Side-chain substitutions in a minibinder against a Natronospirillum DUF3135 protein

The binder covers a patch of helices and loops on a DUF3135 domain-containing protein from Natronospirillum, where charged side chains mix with nonpolar ones. Structures and outcomes here are all computed, so each verdict reflects a modelled interface and not an experiment.

Target sequence: MPATGTWEPEQDQLKPDPSRVRTWLQRDWQQPDDLKQLDDLDQASLQRWIDLPEERWAALLDSLSTDQLVGLMRLCTLAEQHLAGCAAGEQSVVIHAFRRYRQQLGRPDPELTRWIRSHSDNRFLPYGPAL

Starting binder, 84 residues: MRRTLRRLRRLLRRMAPFVRGEDLEVFGSIAYYHGKIRRPRHLRFQLETIERFFRRVYGKLSPEGRRVADEILRLVRDYLRRHQ

Co-folded model of the target and the binder:
């Protein structure tokens, strides 16, 4: 597909690839420069997937351990803030991951919550919209 | 930042005929998300991505394609040097 002004990511049948996402989650995501650990193809894939609605993420999210959920929240917090086109608002995958994390852990780690807030302009992270 | 965005957009359009095969998906993504840049930090990250992309594909390019890629890389490197 040649690059044109009309090229757009195909969204209708995309799902995050579990194997690739799990591979990314083996790495540490703590600061914006850590996003450079994604090669150009992985960056392109994440940019397409991060905008997907929860139902496309749900099977993967339900399969992740607590530590993997933390990793995903960190990765996507940084991606939403620093990669073009990834700002999410109320529909952020970080919110969906955080809900599952809380269900598994019982109570959220305040350090994680503080980290997310300090690395994002999205006022809904990580809890989502109020009520 | 606006001047750099416009110059880079023109260069990416000129580059398009020279990108082939499996690299088209990544190049298309780069060009698409170039239009979504709203903040200086987005531009910096985009430029670093462009540099990595062209380092990877440079050897596959025709001489004409390499000349356009060189212009792109000069713009990228000049901007990154001035802003970090």
């Amino acid at each position: 597909m040649p690059a044109t002004g009309t090229w757009e990511p195909e969204q209708d049948q995309l799902k995050p690839d579990p194997s690739r996402v799990r591979t990314w989650l083996q790495r540490d995501w703590q600061q914006p420069d850590d996003l450079k650990q994604l090669d150009d193809l992985d960056q392109a894939s994440l940019q397409r997937w991060i905008d997907l609605p929860e139902e496309r993420w749900a099977a993967l999210l339900d399969s992740l351990s607590t530590d993997q959920l933390v990793g995903l929240m960190r990765l996507c917090t940084l991606a939403e803030q620093h990669l073009a086109g990834c700002a999410a608002g109320e529909q952020s995958v970080v919110i969906h991951a955080f809900r599952r994390y809380r269900q598994q852990l019982g109570r959220p780690d305040p350090e994680l919550t503080r980290w997310i807030r300090s690395h994002s302009d999205n006022r809904f992270l990580p809890y989502g919209p109020a009520l | 930042m606006r001047r750099t965005l416009r110059r880079l957009r023109r260069l990416l359009r000129r580059m398009a005929p020279f990108v082939r095969g499996e690299d088209l998906e990544v190049f298309g993504s780069i060009a698409y998300y170039h239009g979504k840049i709203r903040r200086p930090r987005h531009l910096r990250f985009q430029l670093e991505t462009i540099e990595r992309f062209f380092r990877r594909v440079y050897g596959k390019l025709s001489p004409e394609g390499r000349r356009v890629a060189d212009e792109i890389l000069r713009l990228v490197r000049d901007y990154l040097r001035r802003h970090q």

The binder meets the target mainly through helices 2 and 3. Each step alters the parent, meaning the best design so far.

Step 1. What follows from K36P in helix 2, with H42Q and E48R in helix 3?

Prediction: Computed binding falls sharply, and the variant has no reliable placement. In the parent, Lys36 rests on target Ala84 and Gly85, His42 on target His82 and Ala84, and Glu48 pairs with the target's own Lys36. Proline may distort the helix and arginine may repel that lysine, but their effects cannot be separated.

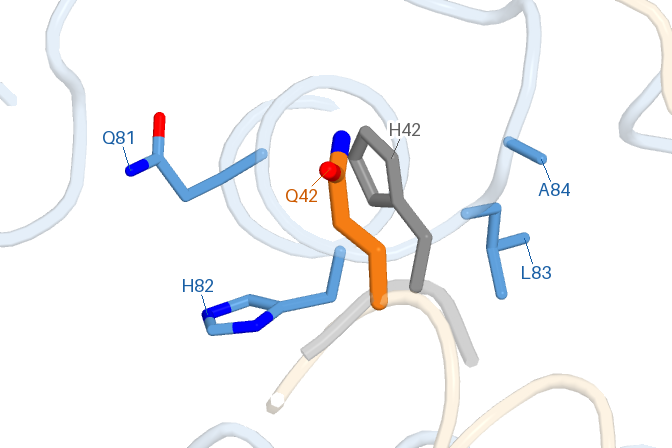
H42Q overlaid on the parent's pose, with the old side chain gray, the new one orange, and target residues, including His82 and Ala84, blue. Throughout, dashed lines are the polar contacts of just the one model drawn; the text counts only contacts that most of the models share.

Step 2. How does the binder respond to S29P in helix 2, plus R44N and F53Y in helix 3?

Prediction: A large predicted loss, with no dependable pose. The parent's Ser29 sits against target Ala44, its Phe53 grazes target Asp40, and its Arg44 has no stable partner. Proline, which breaks helical hydrogen bonding, is a plausible cause.

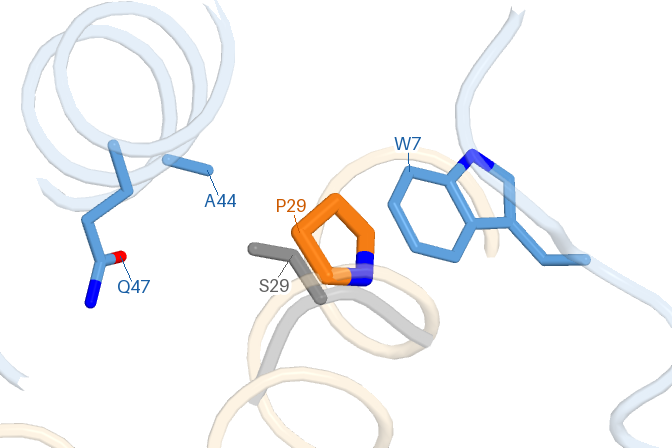
S29P beside target Trp7, Ala44 and Gln47.

Step 3. What do L24V and G28R in helix 2 do alongside the loop substitution R39K?

Prediction: Computed binding goes up, and all three carry forward. Binder Gly28 only brushes target Trp7, whereas Arg28 lies against it, as suits a long cationic side chain beside an aromatic ring. Binder position 24 gives up faint contacts with target Met1 and Pro2, while position 39 keeps its salt bridge to target Asp121. The tryptophan contact is the likeliest contributor, though it is not isolated.

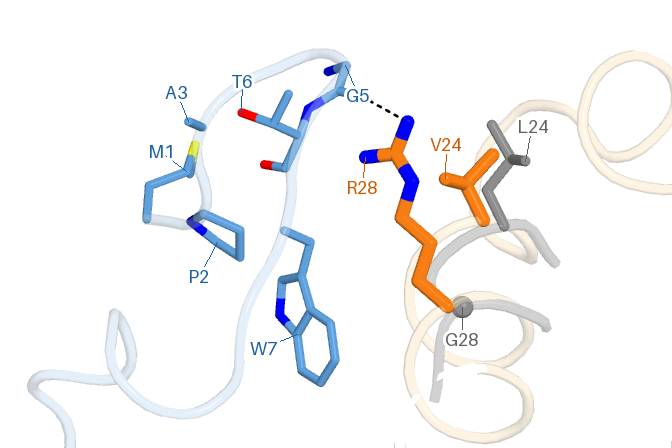
G28R and L24V near target Met1, Pro2 and Trp7.

Step 4. What is the effect of V26A alone, in helix 2?

Prediction: Computed binding goes down. Binder Val26 nestles against target Asp40 and Leu41, which alanine scarcely reaches. Valine's branched side chain probably supplies useful nonpolar packing, and it stays.

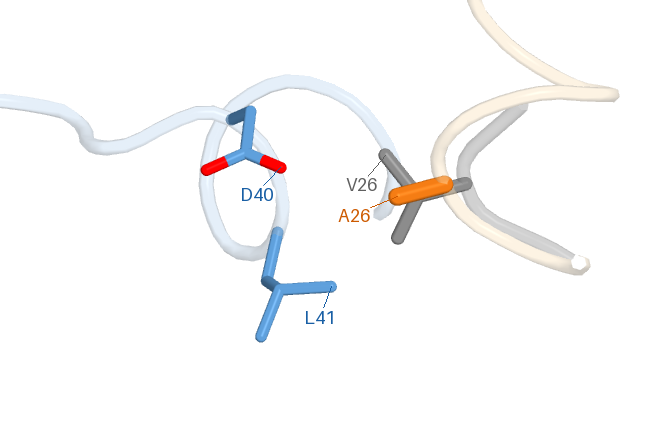
V26A opposite target Asp40 and Leu41.

Step 5. What if R28G and Y32K in helix 2 accompany I37V in the following loop?

Prediction: The predicted loss is large. Binder positions 28 and 32 let go of target Trp7 and Pro9 respectively, and binder Arg41 stops leaning on target His82. Valine, like isoleucine, only skims target Ala84. Releasing the target's N-terminal loop may explain the decline.

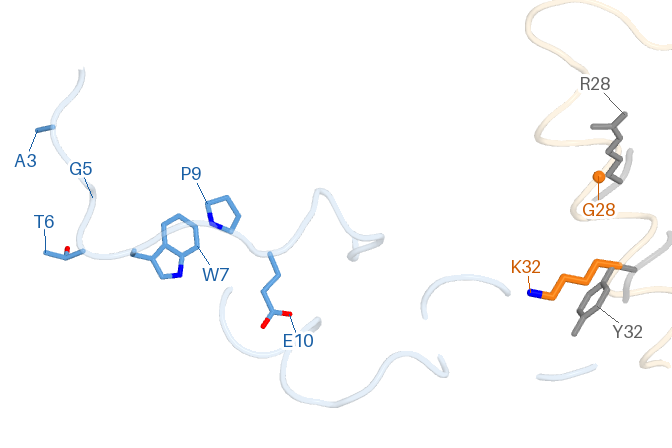
R28G and Y32K near target Trp7, Pro9 and Glu10.

Step 6. How do R13E in helix 1 and Q46H and E48D in helix 3 fare?

Prediction: They bring a predicted gain and join the parent. Binder positions 13 and 46 have no lasting target contact before or after, and the shorter Asp48 loses the salt bridge to target Lys36. Elsewhere, binder Phe45 gains packing against that lysine, binder Arg52 hydrogen-bonds to its backbone, and binder Thr49 meets target Asp40. Helix 3 may settle more favorably, but no single substitution can take the credit.

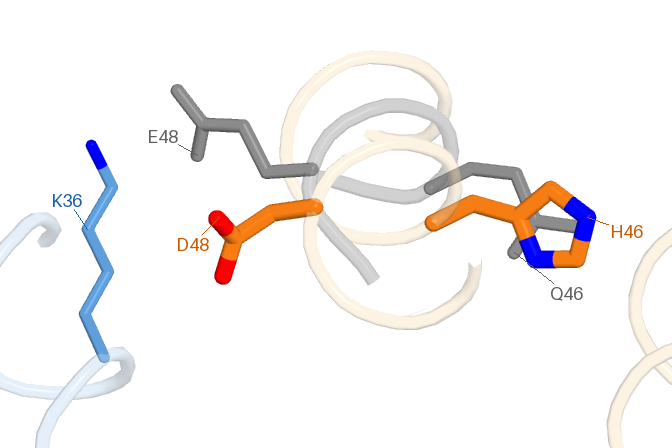
E48D and Q46H with target Lys36.

Step 7. What does the loop substitution I37V do by itself?

Prediction: Computed binding rises, so the parent takes Val37. Either side chain just grazes target Ala84, and binder Phe45 loses its packing against target Lys36, so the contacts do not explain the gain. The result does suggest that the loss in step 5 comes from the other substitutions.

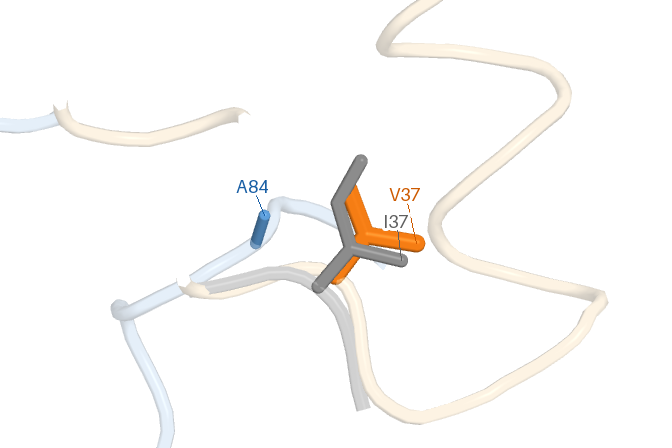
I37V next to target Ala84.

Step 8. What comes of E25L and Y32V in helix 2, with R56H in helix 3?

Prediction: Computed binding drops steeply, leaving the pose uncertain. The parent's Tyr32 spreads over target Trp7, Glu8 and Pro9, and its Arg56 pairs with target Asp40 while resting on Leu41. Its Glu25 only brushes target Trp7 and Arg48. Losing both the broad ring and the long positive side chain could account for the drop.

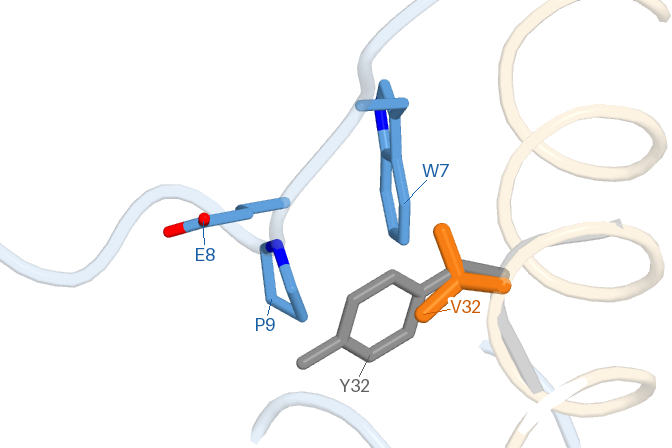
Y32V overlaid on the parent's pose, by target Trp7, Glu8 and Pro9.

Step 9. What happens with K36A in helix 2 and F45L and F53M in helix 3?

Prediction: A heavy predicted loss follows, without a trustworthy complex. Binder Phe45 normally sits among target Pro32, Leu35, His82 and Leu83, a largely nonpolar site that leucine may fill poorly. Binder Lys36 and Phe53 also provide packing, against target Ala84 and Gly85 and target Asp40 respectively, so the cause may be shared.

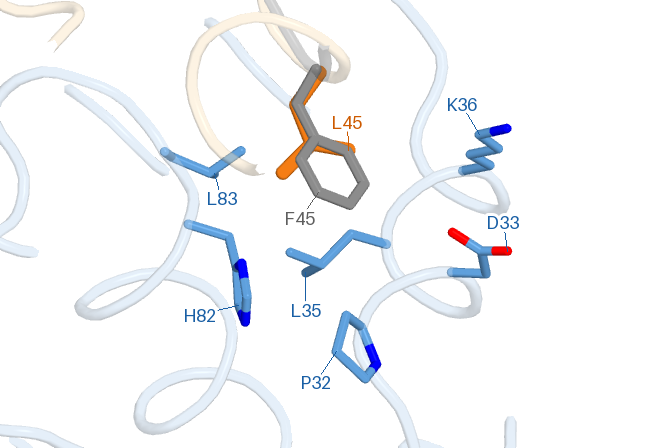
F45L overlaid on the parent's pose, among target Pro32, Leu35, His82 and Leu83.

Step 10. Where do S29F and K36R in helix 2, plus T49Q in helix 3, lead?

Prediction: Computed binding goes far down, and no clear pose emerges. The parent's small Ser29 now adjoins target Trp7, while its Thr49 fits against target Asp40 and Gln43, hydrogen-bonding to the latter. All three replacements are larger and may crowd the interface.

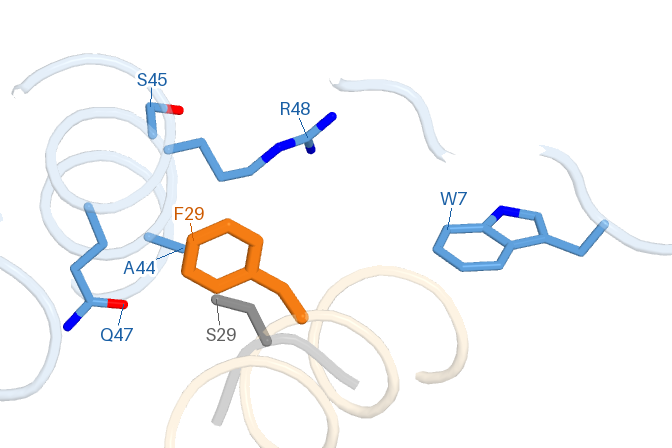
S29F near target Trp7, Ala44, Gln47 and Arg48.

Step 11. How do Y32W and K36S in helix 2 combine with V37Y in the loop?

Prediction: The result is a large predicted loss and an unresolved placement. Tryptophan may not match tyrosine's fit along target Trp7 to Pro9. Near target Ala84, serine lacks lysine's reach and the new tyrosine adds bulk. Any of these could matter.

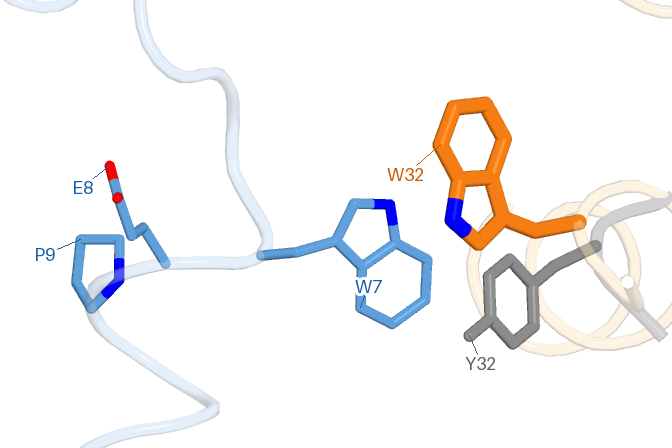
Y32W alongside target Trp7, Glu8 and Pro9.

Step 12. What if Y32W instead comes with V26K in helix 2 and R56Y in helix 3?

Prediction: Computed binding plunges, with no convincing pose. V26K puts charge where valine meets target Leu41, and R56Y removes the charge that pairs with target Asp40. Either could be costly, so the tryptophan's own effect remains unknown.

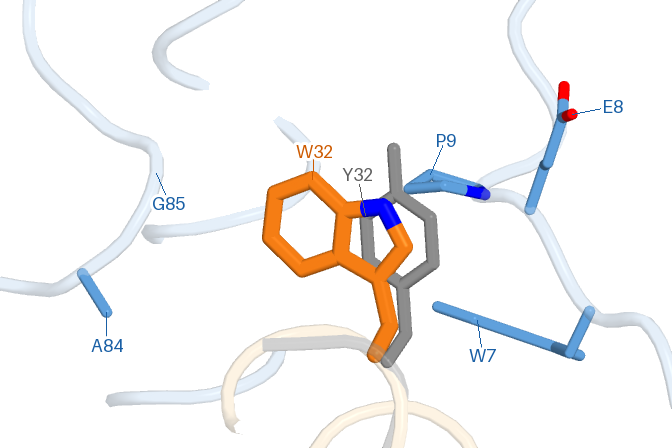
Y32W overlaid on the parent's pose, with target Trp7, Glu8, Pro9, Ala84 and Gly85.

Step 13. What results from V24L, R28G and S29A, all in helix 2?

Prediction: Computed binding declines greatly. Binder position 24 still lacks a steady partner and Ala29 keeps serine's contact with target Trp7, but binder Gly28 hardly reaches that ring. In helix 3, Arg52 loses its hydrogen bond to target Lys36, and binder Phe53 and Arg56 lose packing against target Asp40 and Leu41. Together with steps 3 and 5, this suggests that Arg28 helps seat the binder.

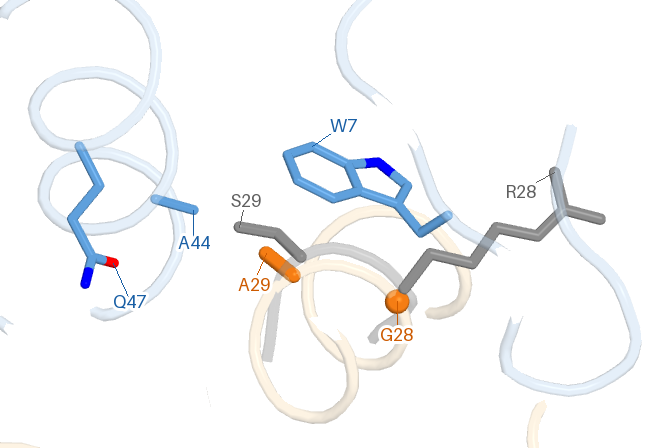
S29A and R28G by target Trp7, Ala44 and Gln47.

Step 14. How about V26R in helix 2, V37A in the loop and R44E in helix 3?

Prediction: The predicted loss is severe, and the binder cannot be placed with confidence. The parent's Arg44 now forms a salt bridge with target Asp33, despite lying near the like-charged target Lys36. Glutamate may repel that aspartate, while V26R brings bulk and charge toward nonpolar target Leu41. V37A trims a side chain with little target contact.

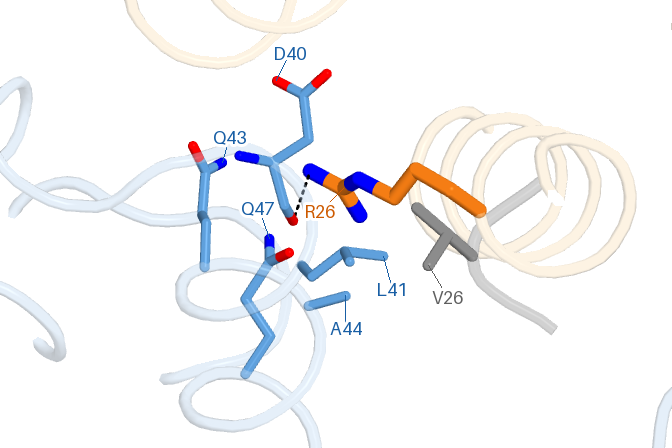
V26R facing target Asp40, Leu41 and Ala44.

Step 15. What does R56K alone do in helix 3?

Prediction: Computed binding goes down. Lysine preserves the salt bridge to target Asp40 but not the packing against Leu41. Binder Asp48 gains a salt bridge to target Lys36, yet binder Thr49 leaves target Asp40, and binder Arg52 loses its hydrogen bonds to the backbone of target Lys36 and Leu38. Charge alone seems unable to replace arginine.

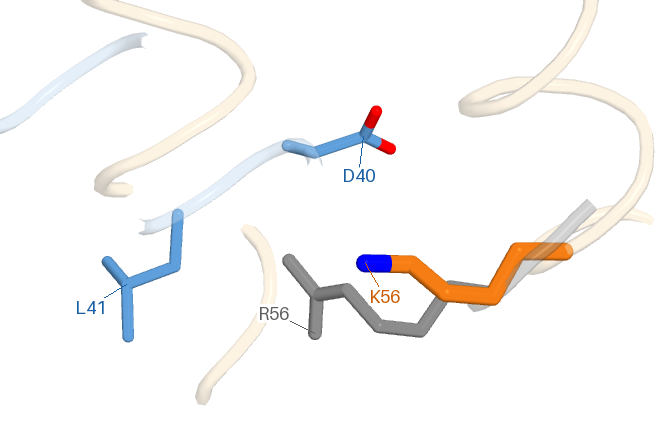
R56K with target Asp40 and Leu41.

Step 16. And what does R56W do at the same position?

Prediction: It gives a large predicted loss. Tryptophan holds neither target Asp40 nor Leu41. Binder Arg52 picks up a salt bridge to that aspartate, but binder Thr49 loses contact with it, and binder Arg44 parts from target Asp33 and Lys36. Since lysine costs less, both charge and shape probably count here.

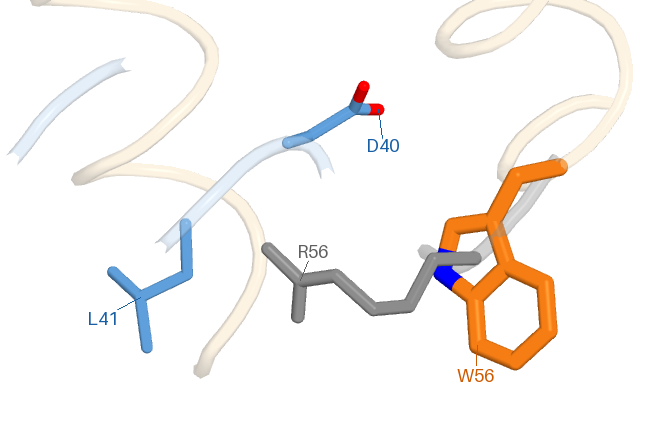
R56W with target Asp40 and Leu41.

The best design comes from step 7 and carries R13E, L24V, G28R, I37V, R39K, Q46H and E48D. Its computed binding is far above that of the start.

Final binder: MRRTLRRLRRLLERMAPFVRGEDVEVFRSIAYYHGKVRKPRHLRFHLDTIERFFRRVYGKLSPEGRRVADEILRLVRDYLRRHQ

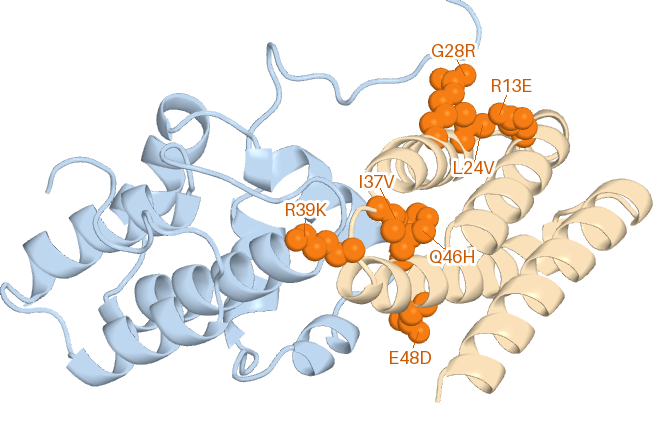
The final complex, with the target pale blue, the binder pale orange, and side chains that differ from the start as orange spheres.

On binder helix 2, the predictions favor a long cation at Arg28, a small residue at Ser29 and a ring at Tyr32, all around target Trp7, with nonpolar Val26 against target Leu41. Binder Tyr33 and Lys36 cover target Ala84 and Gly85, and the tyrosine, never varied, also hydrogen-bonds to the backbone of target Gln47. In the following loop, valine is preferred to isoleucine at position 37.

On helix 3, they favor aromatic Phe45 in the nonpolar site, compact Thr49 bonding to target Gln43, Arg52 reaching the target backbone, and Arg56 engaging both target Asp40 and Leu41. Only binder positions 26, 37 and 56 are tested singly, so the other preferences are more tentative. The predictions argue against shrinking Val26 or replacing Arg56 and, less directly, against prolines in helix 2, charge at position 26, extra bulk at close contacts and stripping side chains away from target Trp7.